# Antibody Fv variants against pilus assembly protein CpaF

A leucine on a helix, flanked by arginines and aspartates, forms a hydrophobic spot in a largely charged site on pilus assembly protein CpaF from Actinomycetes. The binder is an antibody Fv, and each candidate carries one mutation of the running best. All structures and binding effects are computed rather than measured, and they may be mistaken.

Target sequence: MPTATSALEVVDGEVRELIRRRGLDPFTDPGPVRLLVRDVVADYSERSMTSALPPIADPESVVRDVLDRVAGFGPLQRWLDDPEVEEIWVK

Starting design: VH: QVQLQQSGPRLVRPSQTLSLTCAISGDSGSLNPRIWSWIRQSPSRGLEWLGRTYYVDEWNNEYAVSVKSRITVNPDTSRNQFTLQLNSVTPEDTALYYCAREESHRGGYTFDYWGQGTLVTVSS VL: QSALTQPASVSGSPGQSITISCTGTSSDVGDLDFVTWYQQHPDKAPKVLLYYVNKRPSGVSSRFSGSKSGNTASLTISGLQAEDQADYHCSSETSNGNAVFGGGTKLTVL

A model of the two together, with the target as the first chain:
Amino acid sequence: MPTATSALEVVDGEVRELIRRRGLDPFTDPGPVRLLVRDVVADYSERSMTSALPPIADPESVVRDVLDRVAGFGPLQRWLDDPEVEEIWVK
Amino acid sequence: QVQLQQSGPRLVRPSQTLSLTCAISGDSGSLNPRIWSWIRQSPSRGLEWLGRTYYVDEWNNEYAVSVKSRITVNPDTSRNQFTLQLNSVTPEDTALYYCAREESHRGGYTFDYWGQGTLVTVSS
Amino acid sequence: QSALTQPASVSGSPGQSITISCTGTSSDVGDLDFVTWYQQHPDKAPKVLLYYVNKRPSGVSSRFSGSKSGNTASLTISGLQAEDQADYHCSSETSNGNAVFGGGTKLTVL
């Protein structure tokens, strides 16, 4: 597979950087995080109309996908996705 | 087009609460789904953002650190307005207060519609 | 609040170009493209001139342009006109996510 950057990957990276800068926690700050994601997707869509950025066909789908990825950023979700962690916390 | 009309007292005594109201009207003038802010301006500090309210699954508030312990911004969807309450005011809170609509550009704090401004004097 | 630094005043004659600077840090001006410029005439609310450093809203003259280099954003007004006499404010986001404004610049058209 080529390593082309998708709109989702660009938006996800921008959202994660802004979450980090603002000290937000998706678990304790769900409203601010959802607003941020909505805003980044809207901004990306505006930028993509006048640049080489890949366009977004379905902004609502990208918002949902980014929110799901950010929710998976939490400590518990990382454990559920790691086979070695399954051994640790099951015990 | 959106219009923001401010109202409230212009003179407040120290230690009391400053209360202002911003009524929204015009085409697409609903509180939801927009972001609504209070900003003040004084000669010594220039423009200062104070706080915002918006709806995402529930009403959310975010406040500037400098006033966070004293400020409340409340939406009122039934009257299509939002309010500022700033408690325990001192003369340092004397300023021209604006309400504004915040345009959502990755949290870049662009304010595209403003109220007319209310000069509030805090004096004994 | 950590303020963005603007010159207190600038002046120019009709037809000239002038530039107003807005200097912050890497965390508010340097690393992000969230710089917004406002024009404010006496007794009026501020009006957006530029956002995202250099983008003009509909209805704003192309005489207004913006740029950024390092930790400094710049507003340039070309073909200076009498109605450009106003206060100019820059804004960005602080490292803790709050809005921050510059101290403002009074432009006098001679």

Numbering is sequential along each chain. In the starting model, heavy I35 and Y54 rest against that leucine, target L35, and heavy V56 lies against target R34. CDR-H3 reaches the acidic target residues D39 and D43, while the light chain meets target R21 and R22.

1. Binding to the target under light N96R is predicted to be about preserved. The CDR-L3 asparagine only grazes target R22, whereas the longer arginine forms a salt bridge with target D29. The ion pair may repay little more than the cost of desolvating and ordering the side chain. The starting design remains the running best.

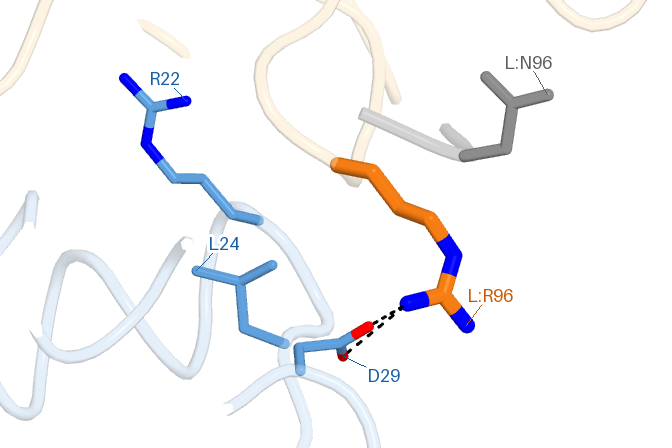
Light N96R near target R22, L24 and D29, with the old binder laid onto the new pose, the old side chain gray, the new one orange and target residues blue. Throughout, dashed lines are the polar contacts of just the one model drawn; only those that persist from model to model count as bonds in the text.

2. If heavy S104H is tested, it should come out roughly level with the running best. Serine at this CDR-H3 position touches and hydrogen-bonds to target D39. Histidine does the same and also reaches target L35. Either polar side chain seems able to serve the aspartate, and the serine stays.

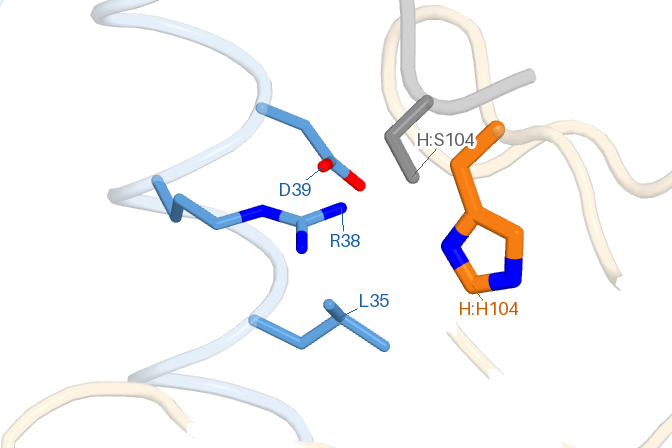
Heavy S104H beside target L35, R38 and D39.

3. The predicted binding outcome for heavy I35F, compared with the running best, is a large loss. The CDR-H1 isoleucine makes an aliphatic contact with target L35, and the phenylalanine candidate cannot be placed reliably on the target. A rigid ring may be too bulky for this space, so isoleucine is retained.

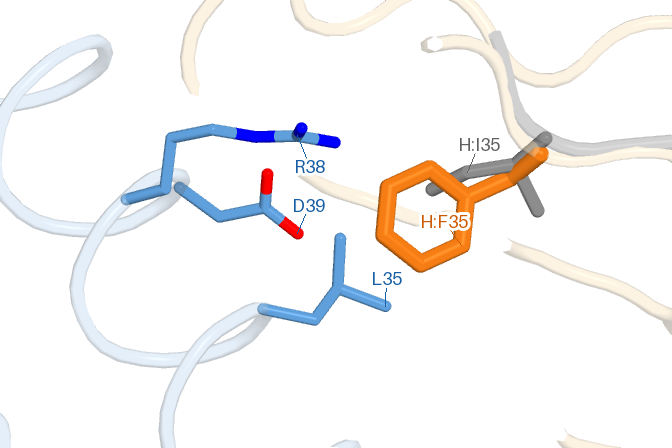
Heavy I35F laid onto the earlier design's pose, with target L35, R38 and D39.

4. Binding under heavy P33G is expected to be impaired. The CDR-H1 proline makes only glancing contact with target R38, yet the glycine candidate has no well-defined binding mode. Proline restricts the backbone and glycine frees it, which suggests that this position helps shape the loop. Proline stays.

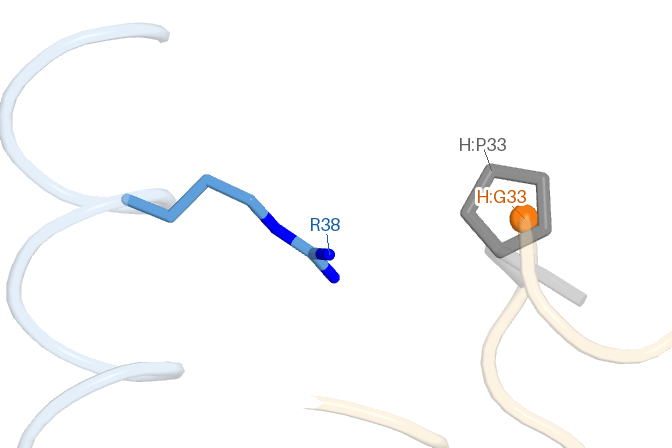
Heavy P33G laid onto the earlier design's pose, with target R38.

5. If light E93Q is tested, it is expected to come out ahead of the running best. The CDR-L3 glutamate forms a salt bridge with target R22, which the neutral glutamine only brushes. Contacts appear in CDR-H2 instead: heavy Y54 with target G31, heavy D57 with target L67, and heavy E58 with target R34. Removing the charge may let the Fv settle more closely on its heavy-chain side. This candidate becomes the running best.

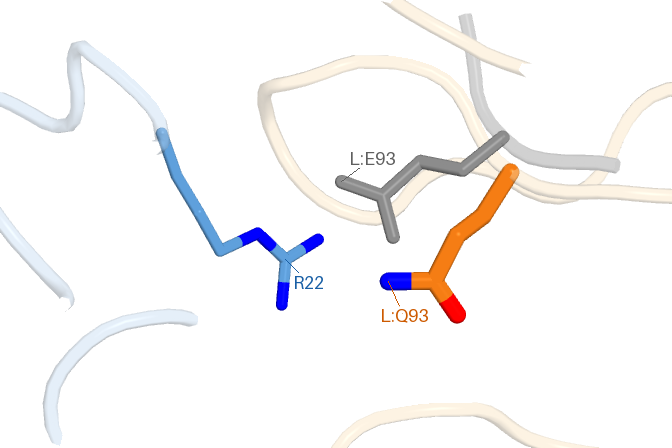
Light E93Q near target R22, with the old binder laid onto the new pose.

6. Against the running best, the computed outcome for heavy Y54W is a large loss. The CDR-H2 tyrosine lies against target G31 and L35 and hydrogen-bonds to the G31 backbone. With tryptophan, no dependable complex emerges. The indole is larger and lacks the hydroxyl, so aromatic character alone appears insufficient, and tyrosine is kept.

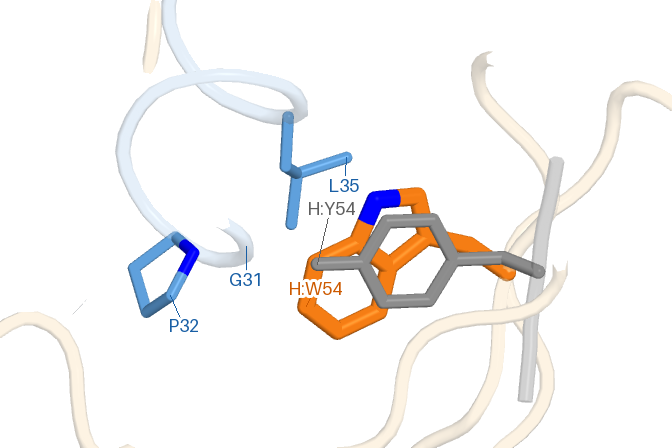
Heavy Y54W beside target G31, P32 and L35.

7. Modelled binding under heavy N60E is impaired. The CDR-H2 asparagine touches target G31 and R34 and hydrogen-bonds to the latter, while glutamate keeps the G31 contact and forms a salt bridge with R34. Light S95 gains packing and a backbone hydrogen bond with target R22, but heavy D57 leaves target L67. Another acid may be unwelcome in this already acidic loop, and the mutation is dropped.

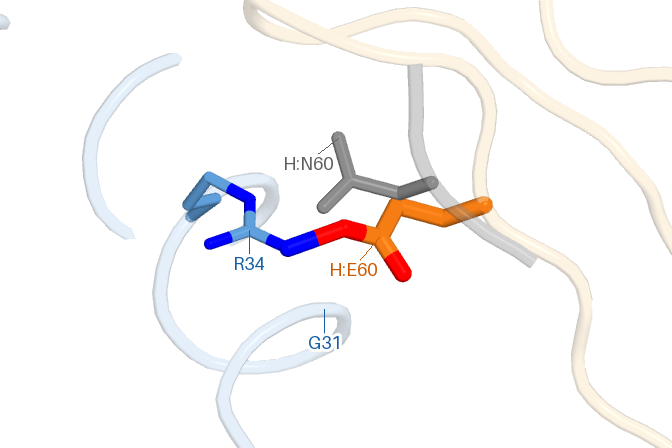
Heavy N60E beside target G31 and R34.

8. If light S95T is tested, it should fall behind the running best. The CDR-L3 serine skims target R22 and L24, and threonine, with its added methyl, sits more firmly against R22. Heavy S104 gains packing with target D39, but heavy D57 loses target L67 and heavy N60 loses target G31. Closer contact here may come at the expense of CDR-H2, so serine remains.

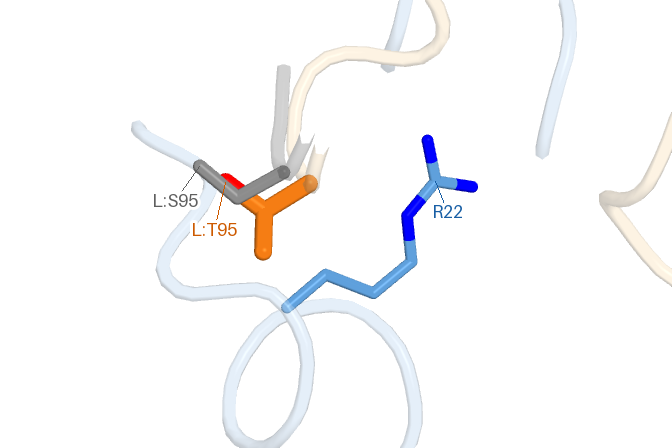
Light S95T beside target R22.

9. The predicted outcome for heavy V56T, relative to the running best, is a large loss. The CDR-H2 valine nestles among target R34, L35 and R38, and the threonine candidate finds no convincing placement. Threonine is similar in shape but trades a methyl for a hydroxyl, which probably suits neither the leucine nor the aliphatic stems of the arginines. Valine is retained.

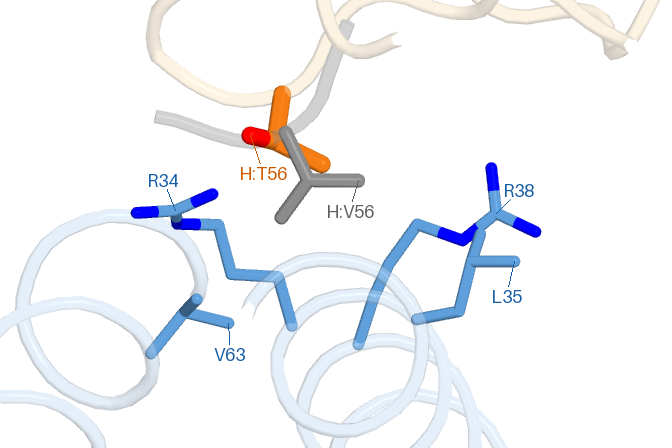
Heavy V56T laid onto the earlier design's pose, with target R34, L35, R38 and V63.

10. Binding under light F34Q is predicted to be greatly improved. The CDR-L1 phenylalanine scarcely reaches target R22, and glutamine has no persistent target contact. Heavy H105 now rests on target D39, while heavy S104 loses its hydrogen bond to that residue, heavy R106 its salt bridge with target D43, and heavy Y109 its packing with target L35. These contacts do not explain the gain, though they suggest an indirect effect on CDR-H3. The running best now carries light E93Q and F34Q.

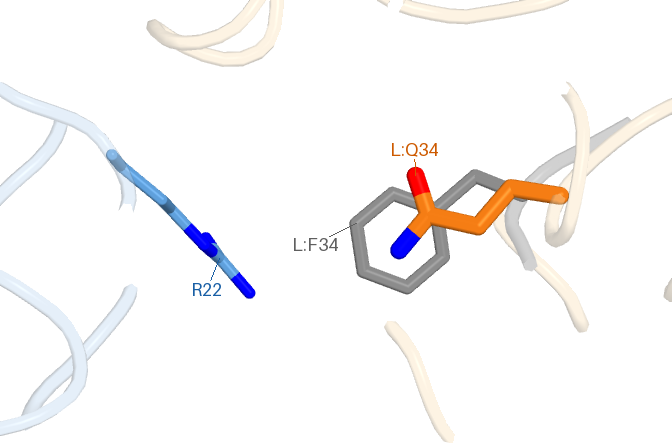
Light F34Q near target R22.

11. If heavy Y54R is tested, it should come out far behind the running best. Tyrosine supplies packing with target G31 and L35 and a hydrogen bond to the G31 backbone, whereas the arginine candidate cannot be positioned with confidence. Arginine can donate hydrogen bonds, but a flexible, charged chain probably cannot reproduce the fit of the phenol ring. The mutation is set aside.

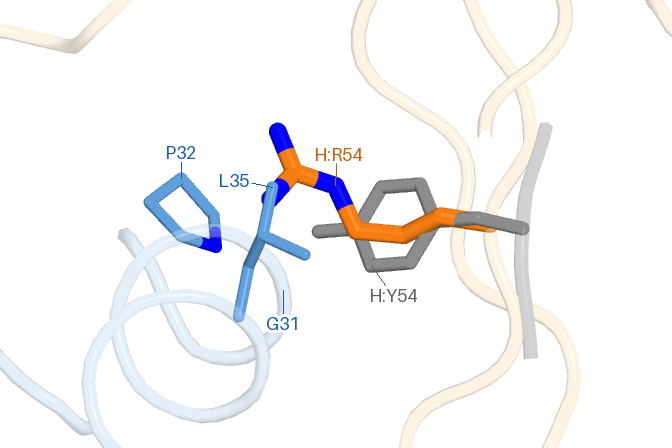
Heavy Y54R laid onto the earlier design's pose, with target G31, P32 and L35.

12. With the running best as the point of comparison, the modelled outcome for heavy H105R is a large loss. The CDR-H3 histidine lies against target D39. Arginine keeps that contact, touches target A42 and forms a salt bridge with target E46, and heavy S104 regains its hydrogen bond to D39. However, heavy Y54 loses its bond to the target G31 backbone, and heavy D57 and E58 lose their packing with target L67 and R34, respectively. The cost in CDR-H2 appears to outweigh the local gains, and histidine stays.

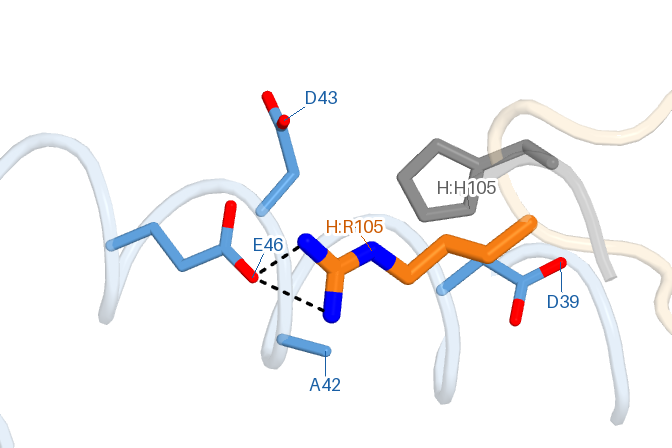
Heavy H105R beside target D39, A42, D43 and E46.

13. Binding under light D31R is expected to be severely impaired. The CDR-L1 aspartate has no lasting target contact, but arginine brings a positive charge near target R22, and the Fv shifts, plausibly through repulsion. Heavy Y54 moves from target G31 to R34, heavy I35 picks up target R38, and heavy D57 leaves target L67. Aspartate is kept.

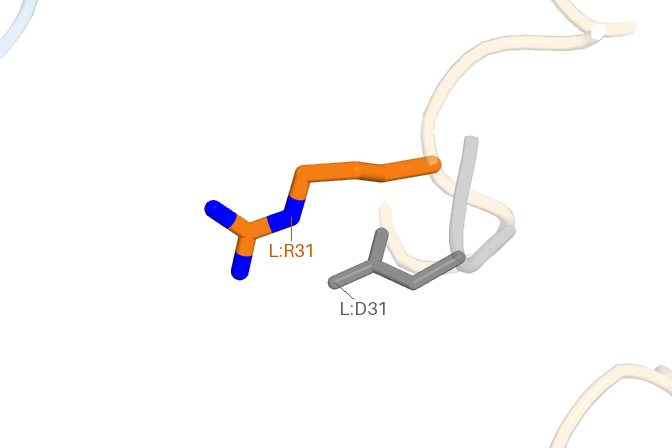
Light D31R, with the old binder laid onto the new pose and no target residue close enough to draw.

14. If light Q93E, a return to the starting residue, is tested, it should trail the running best by a wide margin. Neither side chain holds a target contact in this background, so glutamate does not recover its salt bridge with target R22. The Fv shifts: heavy Y54 trades target G31 for a hydrogen bond to R34, heavy D57 moves from target L67 to R64, and heavy I35 meets target R38. As in candidate 5, the neutral residue seems to favor the seating of CDR-H2, and glutamine remains.

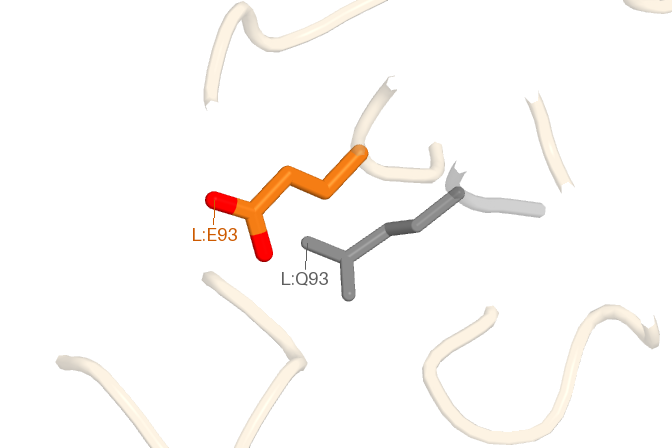
Light Q93E, with no target residue close enough to draw.

15. The computed outcome for heavy Y54V, set against the running best, is a large loss. Tyrosine spans target G31 and L35, while the shorter valine, which has no hydroxyl, yields no trustworthy complex. Together with the tryptophan and arginine results, this suggests that the site needs both the ring and its precisely placed hydrogen-bond donor. Tyrosine is retained.

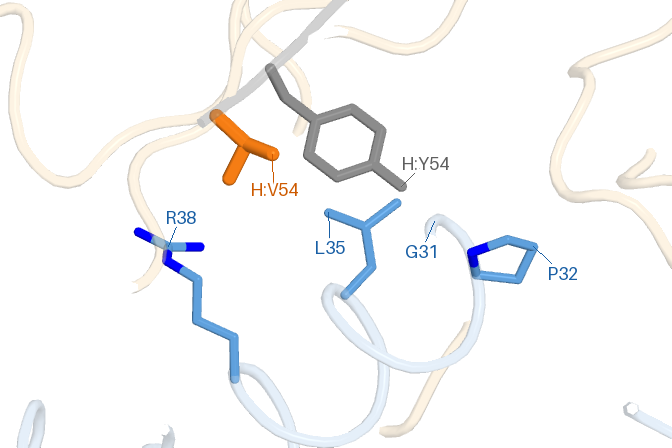
Heavy Y54V beside target G31, P32, L35 and R38.

16. Binding under heavy H105Y is predicted to be impaired. Histidine rests on target D39, whereas tyrosine keeps no stable contact with the target. Since arginine also loses here, the compact imidazole may fit better than a longer side chain. The running best is unchanged.

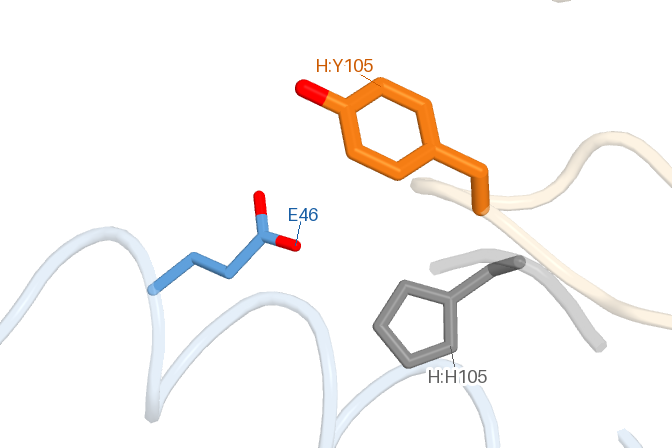
Heavy H105Y near target E46, with the old binder laid onto the new pose.

The best design overall is candidate 10, which carries light E93Q and F34Q. It is predicted to bind far better than the starting design, and its interface is modelled with moderate confidence.

Final design: VH: QVQLQQSGPRLVRPSQTLSLTCAISGDSGSLNPRIWSWIRQSPSRGLEWLGRTYYVDEWNNEYAVSVKSRITVNPDTSRNQFTLQLNSVTPEDTALYYCAREESHRGGYTFDYWGQGTLVTVSS VL: QSALTQPASVSGSPGQSITISCTGTSSDVGDLDQVTWYQQHPDKAPKVLLYYVNKRPSGVSSRFSGSKSGNTASLTISGLQAEDQADYHCSSQTSNGNAVFGGGTKLTVL

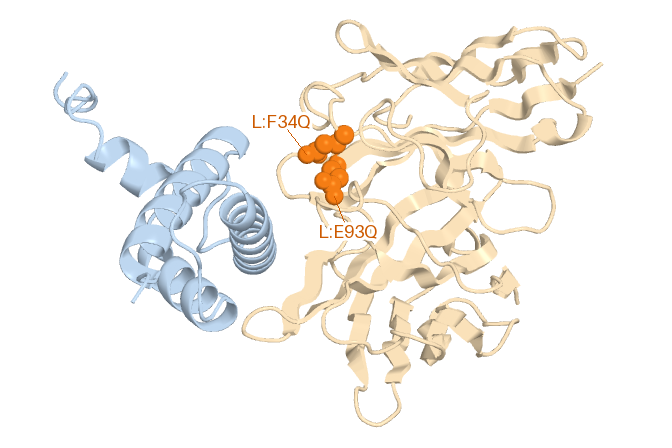
The whole final complex, with the target pale blue, the binder pale orange and the side chains changed by light E93Q and F34Q as orange spheres.

The predictions favor a binder whose heavy chain covers the target helix from G31 to D39. They prefer aliphatic side chains at heavy I35 and V56, next to target L35 and its flanking arginines, and tyrosine at heavy 54 to combine packing with a hydrogen bond to the target G31 backbone. Around this core, heavy E58 and a neutral N60 engage target R34, heavy D57 touches target L67, and heavy P33 makes a backbone hydrogen bond with target R38. In CDR-H3, histidine is preferred at heavy 105 against target D39, while heavy R106 pairs with target E46.

On the light chain, the predictions favor glutamine at 34 and 93, a small serine at 95, and no positive charge at 31 near target R22. They disfavor added bulk or polarity at the aliphatic core positions and glycine in place of heavy P33. A new salt bridge does not by itself bring a predicted gain, and mutations that loosen CDR-H2 from target G31, R34 and L67 are best avoided.